Biochemist: The target is the dual specificity phosphatase Cdc25 from Phytophthora citrophthora, possibly just one domain of it, and the binder is a nanobody.

Target sequence: MPTPEELHGVERISVNDLARVLRSDAESPVIVDVRDEDFELEGHIVNAEHVPSGAFNDDAAVDALVAKFGNKLEIIFHCGHSVTRGPACALRFIERAEAAGVKPHVCILDGGFADFAEVRGLPEEL

Starting nanobody: QVQLQESGGGLVQPGGSLRLSCIASGRDVNLRSMGWFRQVPGKERTFVSGIRWSSGRTYYVNSVKGRFTISRDRAKNTVYLQMNSLKPEDTAVYYCAAPQPDSDEIYWGQGTQVTVSS

Here is the predicted structure of the unmutated complex.
């Protein structure tokens, strides 16, 4: 479980701010959903990348994600509530990105999918 | 704390139909979603269909769209899967699933066998 000190300086984005971006014509951020079966069972944010949290235990797997997304404008991590899995995966991504010499803009979706699902009119899918 | 009980599996010919049921029982049943996964021996369990409990919004894997219909009866804490136009590829153990209200963990049923064969 990440500590408050480990998370210091990692930006959190609110569901309402994400909703504003998703409803706009702006280029969408990369959304990384680290849930497991709940990704499909409960639905997910449209176009979210599904990367189960267990994959983040493997440096090579995280390095591949850094290569794929490390130069994007914004990368948002989340799980069901963004308390444990989402923040832990964000920290792993930041660590490997730093090792690779890149500085991505990483955020955590505050409240996770649970809060996202409560906002009417947001795009959800399987 | 919550138990899921499936029923309705069996042997059916290709093109046939089956209706699966799953009832959620126990203390403090507070469902966010219910759904169905299926598993062929030696392979991972895969998603079939789900329904969000309050809204009734439904989800389907592409291979079952138009053939399977998920529905729920909120008063009975029961989810149904109407399976039409069954194919041999639908042969699997079907598991009912529901998220736990206090965590990101999933309650699973015991599973019910569906076999589609001539």
């Amino acid at each position: 479980m990440p500590t408050p000190e480990e998370l210091h300086g990692v930006e959190r984005i609110s569901v309402n701010d994400l909703a504003r971006v998703l409803r706009s014509d702006a280029e969408s951020p990369v959304i990384v959903d680290v849930r497991d079966e709940d990704f499909e069972l409960e639905g997910h944010i449209v176009n979210a990348e599904h990367v189960p949290s267990g994959a983040f235990n493997d440096d090579a797997a995280v390095d591949a994600l850094v290569a794929k997304f490390g130069n994007k404008l914004e990368i948002i991590f989340h799980c069901g509530h963004s308390v444990t899995r989402g923040p832990a995966c964000a920290l792993r991504f930041i660590e490997r990105a730093e090792a690779a010499g890149v500085k991505p803009h990483v955020c955590i979706l505050d409240g996770g999918f649970a809060d996202f699902a409560e906002v009417r009119g947001l795009p959800e899918e399987l | 704390q919550v138990q899921l009980q499936e029923s309705g599996g069996g042997l059916v010919q290709p093109g046939g139909s089956l209706r699966l049921s799953c009832i959620a029982s126990g203390r403090d049943v507070n469902l966010r979603s219910m759904g169905w996964f299926r598993q062929v021996p030696g392979k991972e369990r895969t998603f079939v269909s789900g329904i969000r409990w309050s809204s009734g919004r439904t989800y389907y894997v592409n291979s079952v769209k138009g053939r399977f219909t998920i529905s729920r009866d909120r008063a009975k804490n029961t989810v149904y899967l109407q399976m039409n136009s069954l194919k041999p590829e639908d042969t699997a153990v079907y598991y009912c699933a529901a998220p736990q209200p206090d965590s990101d963990e999933i309650y699973w049923g015991q599973g019910t066998q569906v076999t589609v064969s001539s």

How does the starting design sit?

Structural biologist: It covers a largely acidic surface. Numbering sequentially along each chain, with no antibody scheme, the binder's Phe37, Phe47, Ala97, Pro99 and Ile106 surround the target's Leu41. The binder's Arg32 pairs with the target's Glu42, its Arg52 and Arg57 with Glu124, and its Asp104 with Arg85. All structures and changes in binding here are computed, and none comes from an experiment.

Biochemist: The first round changes the binder's proline 99 to leucine, in CDR3. What happens?

Structural biologist: The result is a better predicted binder, and it becomes the best design so far. Like proline, Leu99 lies against the target's Leu41 and Glu42, but its larger, more flexible side chain may fit them more closely. The binder's Ser33 also gains a hydrogen bond to Glu42, and its Asp104 no longer sits near the target's like-charged Asp38.

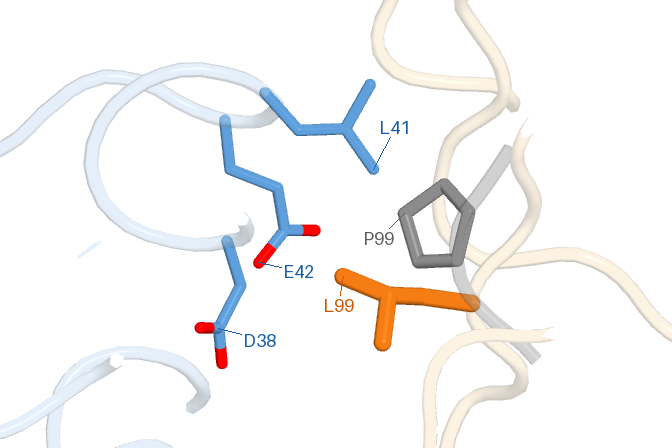
Proline 99 to leucine near the target's Asp38, Leu41 and Glu42, with the old side chain gray, the new one orange and target residues blue. These views use one predicted model apiece and draw its polar contacts as dashes; the text counts only contacts that most of the models share.

Biochemist: Keeping Leu99, what about arginine 32 to proline, in CDR1?

Structural biologist: That is predicted to weaken binding. Arg32 forms a salt bridge with the target's Glu42 and a hydrogen bond with His81. Proline has neither the charge nor a hydrogen donor, and only grazes Glu42. The binder's Phe37 and Leu99 also lose contact with the target's Leu41.

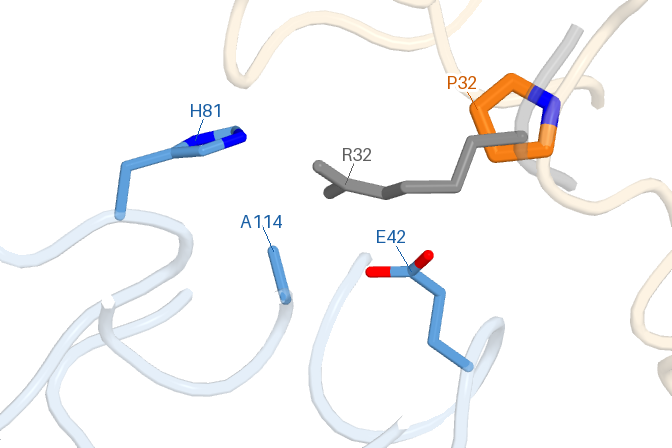
Arginine 32 to proline, with the target's Glu42, His81 and Ala114.

Biochemist: And arginine 32 to tyrosine?

Structural biologist: It is a much poorer predicted binder. No reliable placement on the target emerges, so I cannot describe new contacts. Presumably a neutral, rigid ring is a poor substitute for a flexible positive side chain beside the target's Glu42.

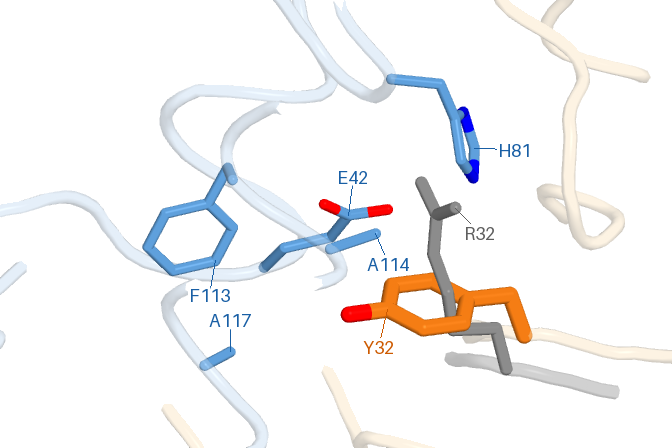
Arginine 32 to tyrosine, with the target's Glu42, His81, Phe113, Ala114 and Ala117.

Biochemist: Over in CDR3, how does isoleucine 106 to tyrosine fare?

Structural biologist: Binding is predicted to weaken greatly. Ile106 rests against the target's Glu37 and Asp38, whereas with tyrosine the arrangement of the complex is uncertain. The ring may be too large for that space.

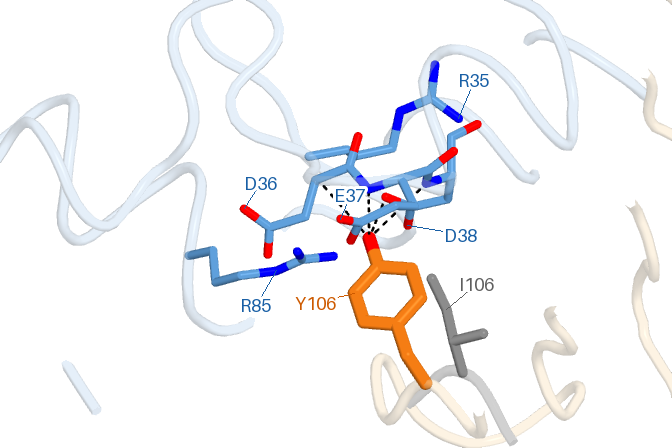
Isoleucine 106 to tyrosine, with the target's Arg35, Glu37, Asp38 and Arg85.

Biochemist: This round combines arginine 32 to asparagine, arginine 57 to asparagine in CDR2, and proline 101 to valine in CDR3.

Structural biologist: Together they give a far poorer predicted binder, with no dependable binding geometry. The arginines supplied salt bridges to the target's Glu42 and Glu124, and Pro101 a backbone hydrogen bond to His81. Removing two positive charges from an acidic interface is a plausible cause, but the three effects cannot be separated.

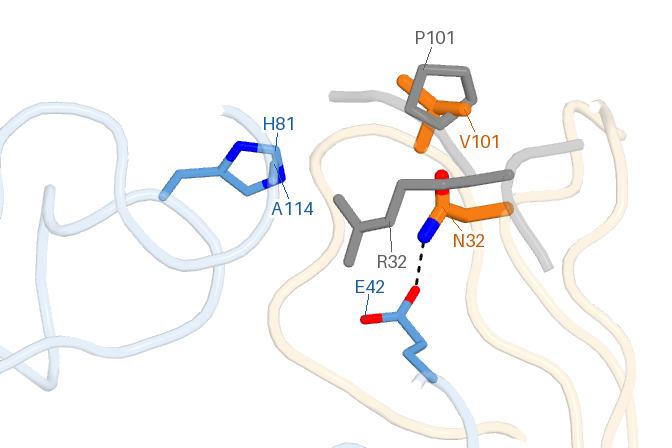
Arginine 32 to asparagine and proline 101 to valine, with the target's Glu42, His81 and Ala114.

Biochemist: What does arginine 32 to aspartate do?

Structural biologist: It is predicted to weaken binding sharply. Asp32 still hydrogen bonds to the target's His81, but it puts a negative charge beside Glu42, where there was a salt bridge. That suggests charge matters more here than the histidine contact. The binder's Asp104 also loses its own bond to His81.

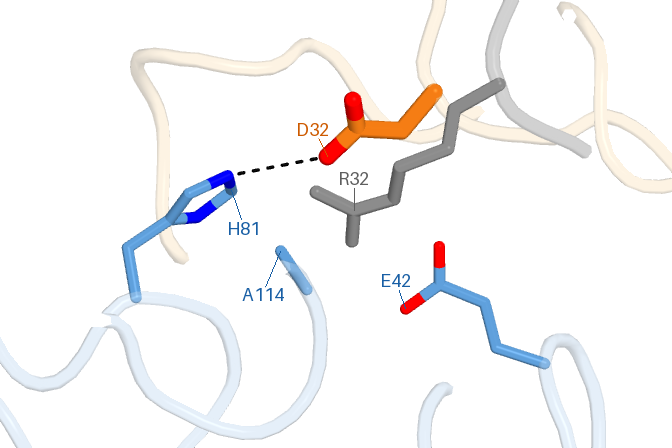
Arginine 32 to aspartate, with the target's Glu42, His81 and Ala114.

Biochemist: Now a CDR3 set: proline 101 to tyrosine, serine 103 to arginine and aspartate 104 to arginine.

Structural biologist: This is a much poorer predicted binder. Pro101 and Asp104 both hydrogen bonded to the target's His81, which Ser103 just brushed. Those bonds go, and neither Tyr101 nor Arg103 finds a lasting partner. Arg104 faces the target's Arg85, turning a salt bridge into a meeting of like charges. That probably contributes, though the replacements come together. Even an acidic target has basic spots.

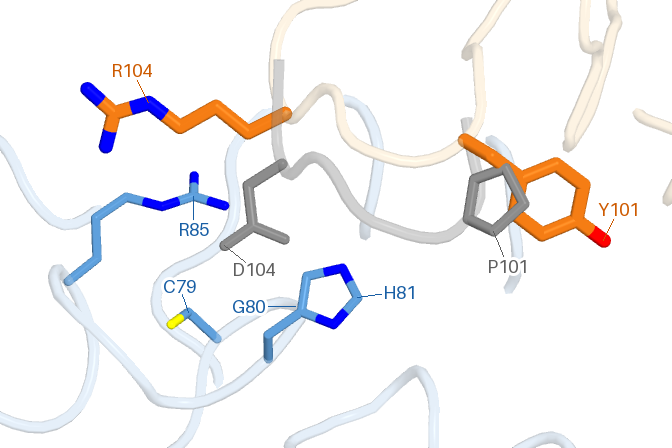
Aspartate 104 to arginine and proline 101 to tyrosine, with the target's Cys79, Gly80, His81 and Arg85.

Biochemist: What about isoleucine 106 to histidine?

Structural biologist: Predicted binding is far weaker. Where isoleucine lay against the target's Glu37 and Asp38, histidine leaves the complex too uncertain to interpret. Taken with tyrosine, this suggests the position suits an aliphatic side chain better than a polar ring, despite its acidic neighbors.

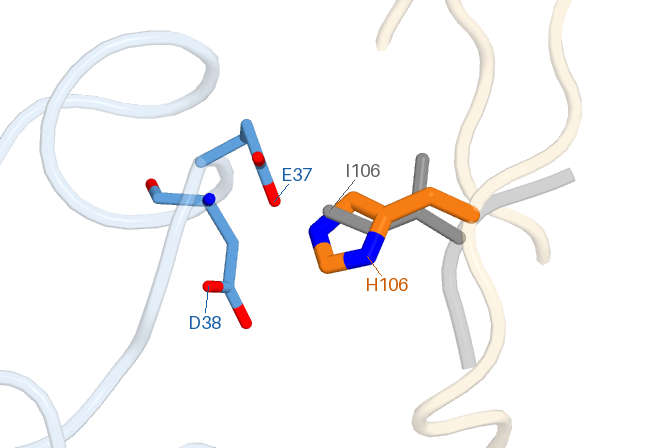
Isoleucine 106 to histidine, with the target's Glu37 and Asp38.

Biochemist: Take arginine 32 to serine, serine 33 to alanine and isoleucine 106 to valine together.

Structural biologist: The combination is a poorer predicted binder. Ser32 hydrogen bonds to the target's Glu42 but cannot form a salt bridge. Ala33, next along CDR1, gives up serine's bond to Glu42 and touches Leu41 instead. Val106 still reaches Glu37 but not Asp38. The binder's Phe37, Phe47 and Leu99 all lose Leu41, although Ala97 gains it. Several losses may add up, and none can be singled out.

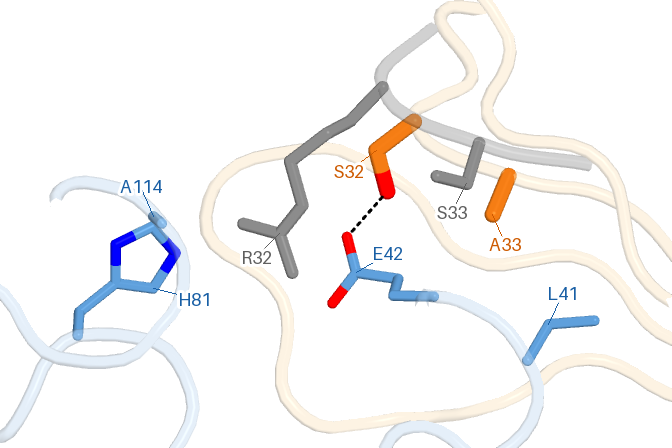
Arginine 32 to serine and serine 33 to alanine, with the target's Leu41, Glu42, His81 and Ala114.

Biochemist: And serine 33 to histidine alone?

Structural biologist: That replacement is predicted to weaken binding. His33 touches the target's Leu41 and Glu42 and bonds to the Leu41 backbone, but serine's hydrogen bond to Glu42 is gone. The binder's Arg52 and Tyr59 also lose contacts with Glu42, so the larger ring may disturb its neighbors.

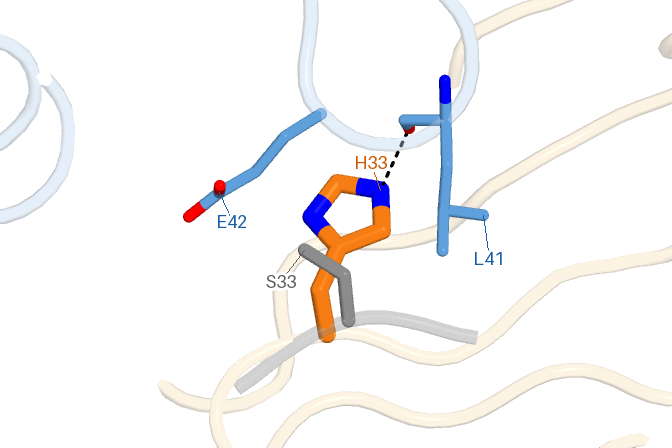
Serine 33 to histidine, with the target's Leu41 and Glu42.

Biochemist: Also in CDR1, what comes of asparagine 30 to serine?

Structural biologist: Predicted binding is essentially unchanged. Neither residue makes a persistent contact with the target, which fits that result. The best design so far still has only the Leu99 replacement.

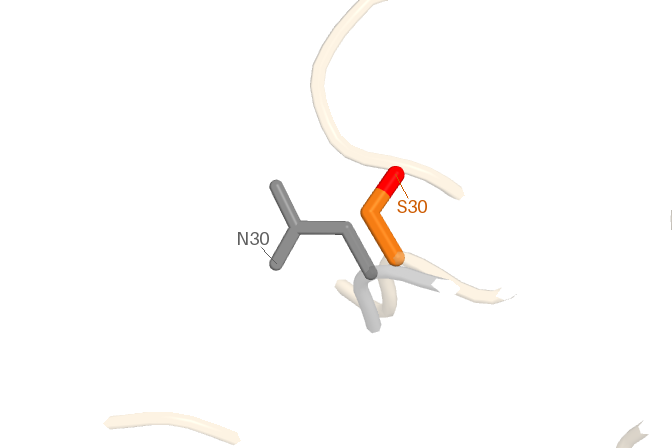
Asparagine 30 to serine, with no target residue near enough to be drawn.

Biochemist: This round spans all three loops: methionine 34 to serine, tyrosine 59 to lysine and proline 101 to threonine.

Structural biologist: The set is predicted to strengthen binding, and all three are carried forward. Their own contacts explain little. Ser34, like methionine, only skims the target's Leu41, and Thr101 keeps the backbone bond to His81. Lys59 in CDR2 keeps tyrosine's contacts with the target's Glu42, Gly43 and Leu126, but loses a hydrogen bond to Glu124.

The gains appear elsewhere. The binder's Ser54 now bonds to the target's Glu118, and its Asp104 to the backbone of Gly80 and His81. The loops may settle differently, but this round cannot say which replacement is responsible.

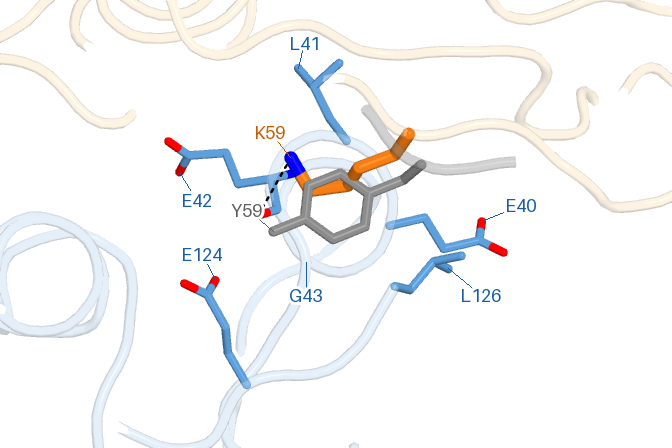
Tyrosine 59 to lysine, with the target's Glu42, Gly43, Glu124 and Leu126.

Biochemist: On that design, what does aspartate 104 to tyrosine give?

Structural biologist: A poorer predicted binder. Tyr104 reaches the target's Arg35 and Asp38, and hydrogen bonds to Arg35 and Glu42. However, it loses aspartate's bonds to Gly80 and His81, and the binder's Thr101 and Ser54 lose their hydrogen bonds too. A compact carboxylate accepting bonds from that target loop seems worth more than a ring with a wider reach.

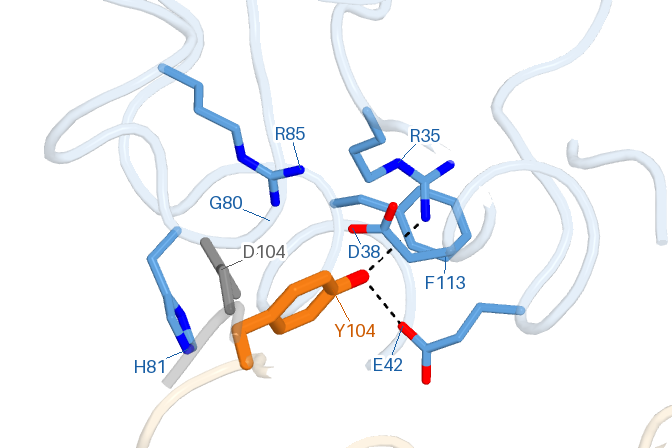
Aspartate 104 to tyrosine, with the target's Arg35, Asp38, Glu42, Gly80 and His81.

Biochemist: What about lysine 59 to tyrosine, restoring the original residue?

Structural biologist: It makes little difference to predicted binding, and Lys59 stays. Tyrosine regains the bond to the target's Glu124 but lacks lysine's bond to the Glu42 backbone, and both lie against Glu42 and Leu126. The earlier gain therefore probably comes from Ser34, Thr101 or the pair.

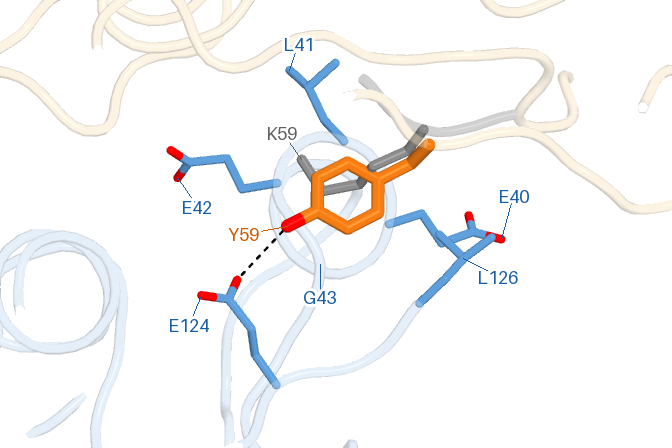
Lysine 59 to tyrosine, with the target's Glu42, Gly43, Glu124 and Leu126.

Biochemist: Then comes arginine 32 to lysine, with glycine 35 to arginine in CDR1 and aspartate 102 to tyrosine in CDR3.

Structural biologist: These are predicted to weaken binding greatly, and no trustworthy complex emerges. Arg32 paired with the target's Glu42 and touched Ala114, while the binder's Gly35 and Asp102 had only marginal contact with Leu41 and His81, respectively. Lysine keeps the charge, and a bulky residue replacing glycine might crowd the interface, but nothing isolates either effect.

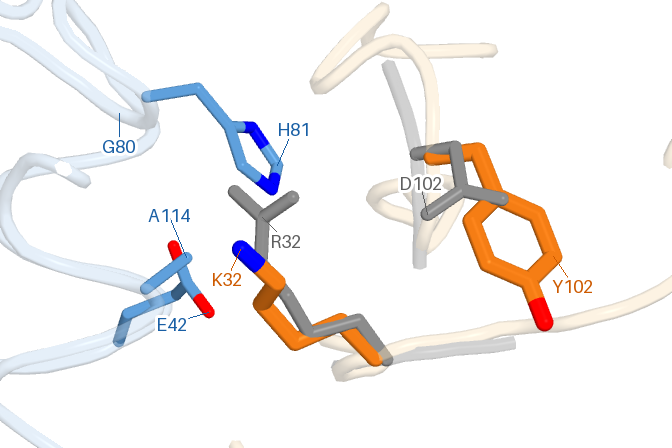
Arginine 32 to lysine and aspartate 102 to tyrosine, overlaid on the earlier design's pose, with the target's Glu42, Gly80, His81 and Ala114.

Biochemist: In CDR2, how does arginine 52 to isoleucine fare?

Structural biologist: It makes a far poorer predicted binder. Arg52 both hydrogen bonds to the backbone of the target's Glu42 and forms a salt bridge with Glu124. Isoleucine can do neither and merely rests against Glu42. The binder's Asp104 also loses its bond to Gly80. Arginine's reach and charge both appear useful here.

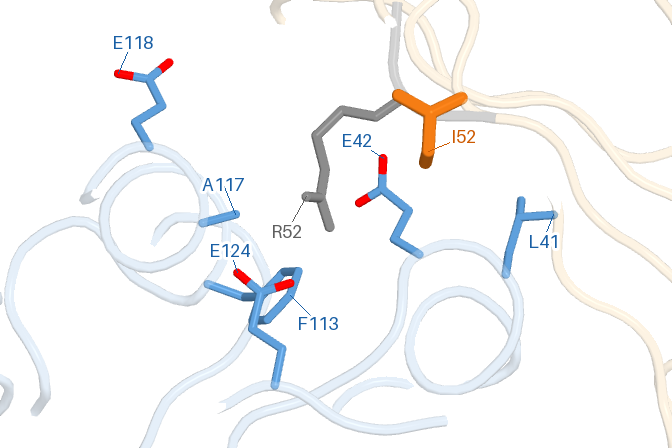
Arginine 52 to isoleucine, with the target's Leu41, Glu42, Glu118 and Glu124.

Biochemist: And serine 34 to histidine, glycine 35 to lysine and serine 103 to isoleucine?

Structural biologist: Predicted binding weakens a great deal, and the nanobody's placement becomes unclear. The binder's Ser34 and Gly35 only skimmed the target's Leu41, as Ser103 did His81, so lost contacts do not explain it. Crowding is possible, since all three side chains grow. Both variants that enlarge position 35 fare badly, though each carries other replacements.

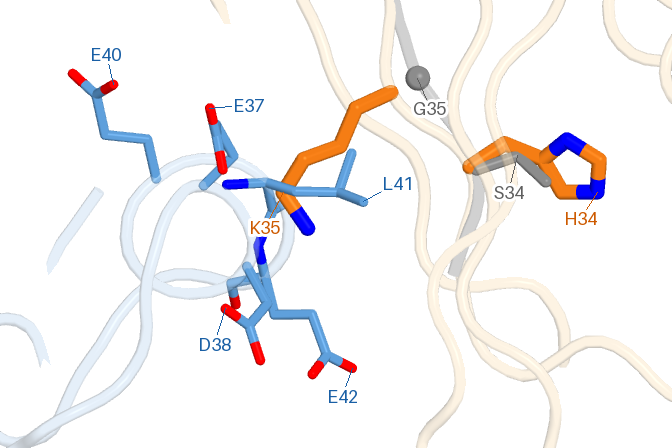
Glycine 35 to lysine and serine 34 to histidine, overlaid on the earlier design's pose, with the target's Glu37, Asp38, Leu41 and Glu42.

Biochemist: Which design is best overall?

Structural biologist: The one with proline 99 to leucine, methionine 34 to serine, tyrosine 59 to lysine and proline 101 to threonine. It is a far better predicted binder than the start, though confidence in its modelled interface is only moderate.

Final sequence: QVQLQESGGGLVQPGGSLRLSCIASGRDVNLRSSGWFRQVPGKERTFVSGIRWSSGRTKYVNSVKGRFTISRDRAKNTVYLQMNSLKPEDTAVYYCAALQTDSDEIYWGQGTQVTVSS

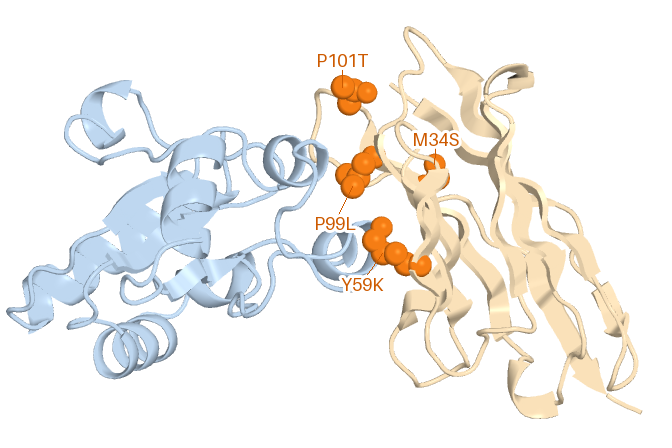
The whole final complex, with the target pale blue, the binder pale orange and side chains that differ from the start as orange spheres.

Biochemist: So what does this target want from a binder?

Structural biologist: The predictions favor positive and polar groups placed against its glutamates: the binder's Arg32 and small Ser33 at Glu42, and Arg52, accompanied by Arg57, at Glu124. They favor a hydrophobic surround for the target's Leu41, made of the binder's Phe37, Phe47 and Leu99, with aliphatic Ile106 against Glu37 and Asp38. At the target's Gly80 and His81, they favor the binder's compact Asp104, supported by the backbone of Thr101.

Binder position 59 accepts lysine or tyrosine, and position 30 asparagine or serine. The predictions argue against removing the arginines at 32 or 52, putting an acid opposite the target's Glu42, and introducing rings at 33, 104 or 106. More tentatively, because those replacements came in groups, they discourage a positive charge facing the target's Arg85 and a large side chain in place of the binder's Gly35.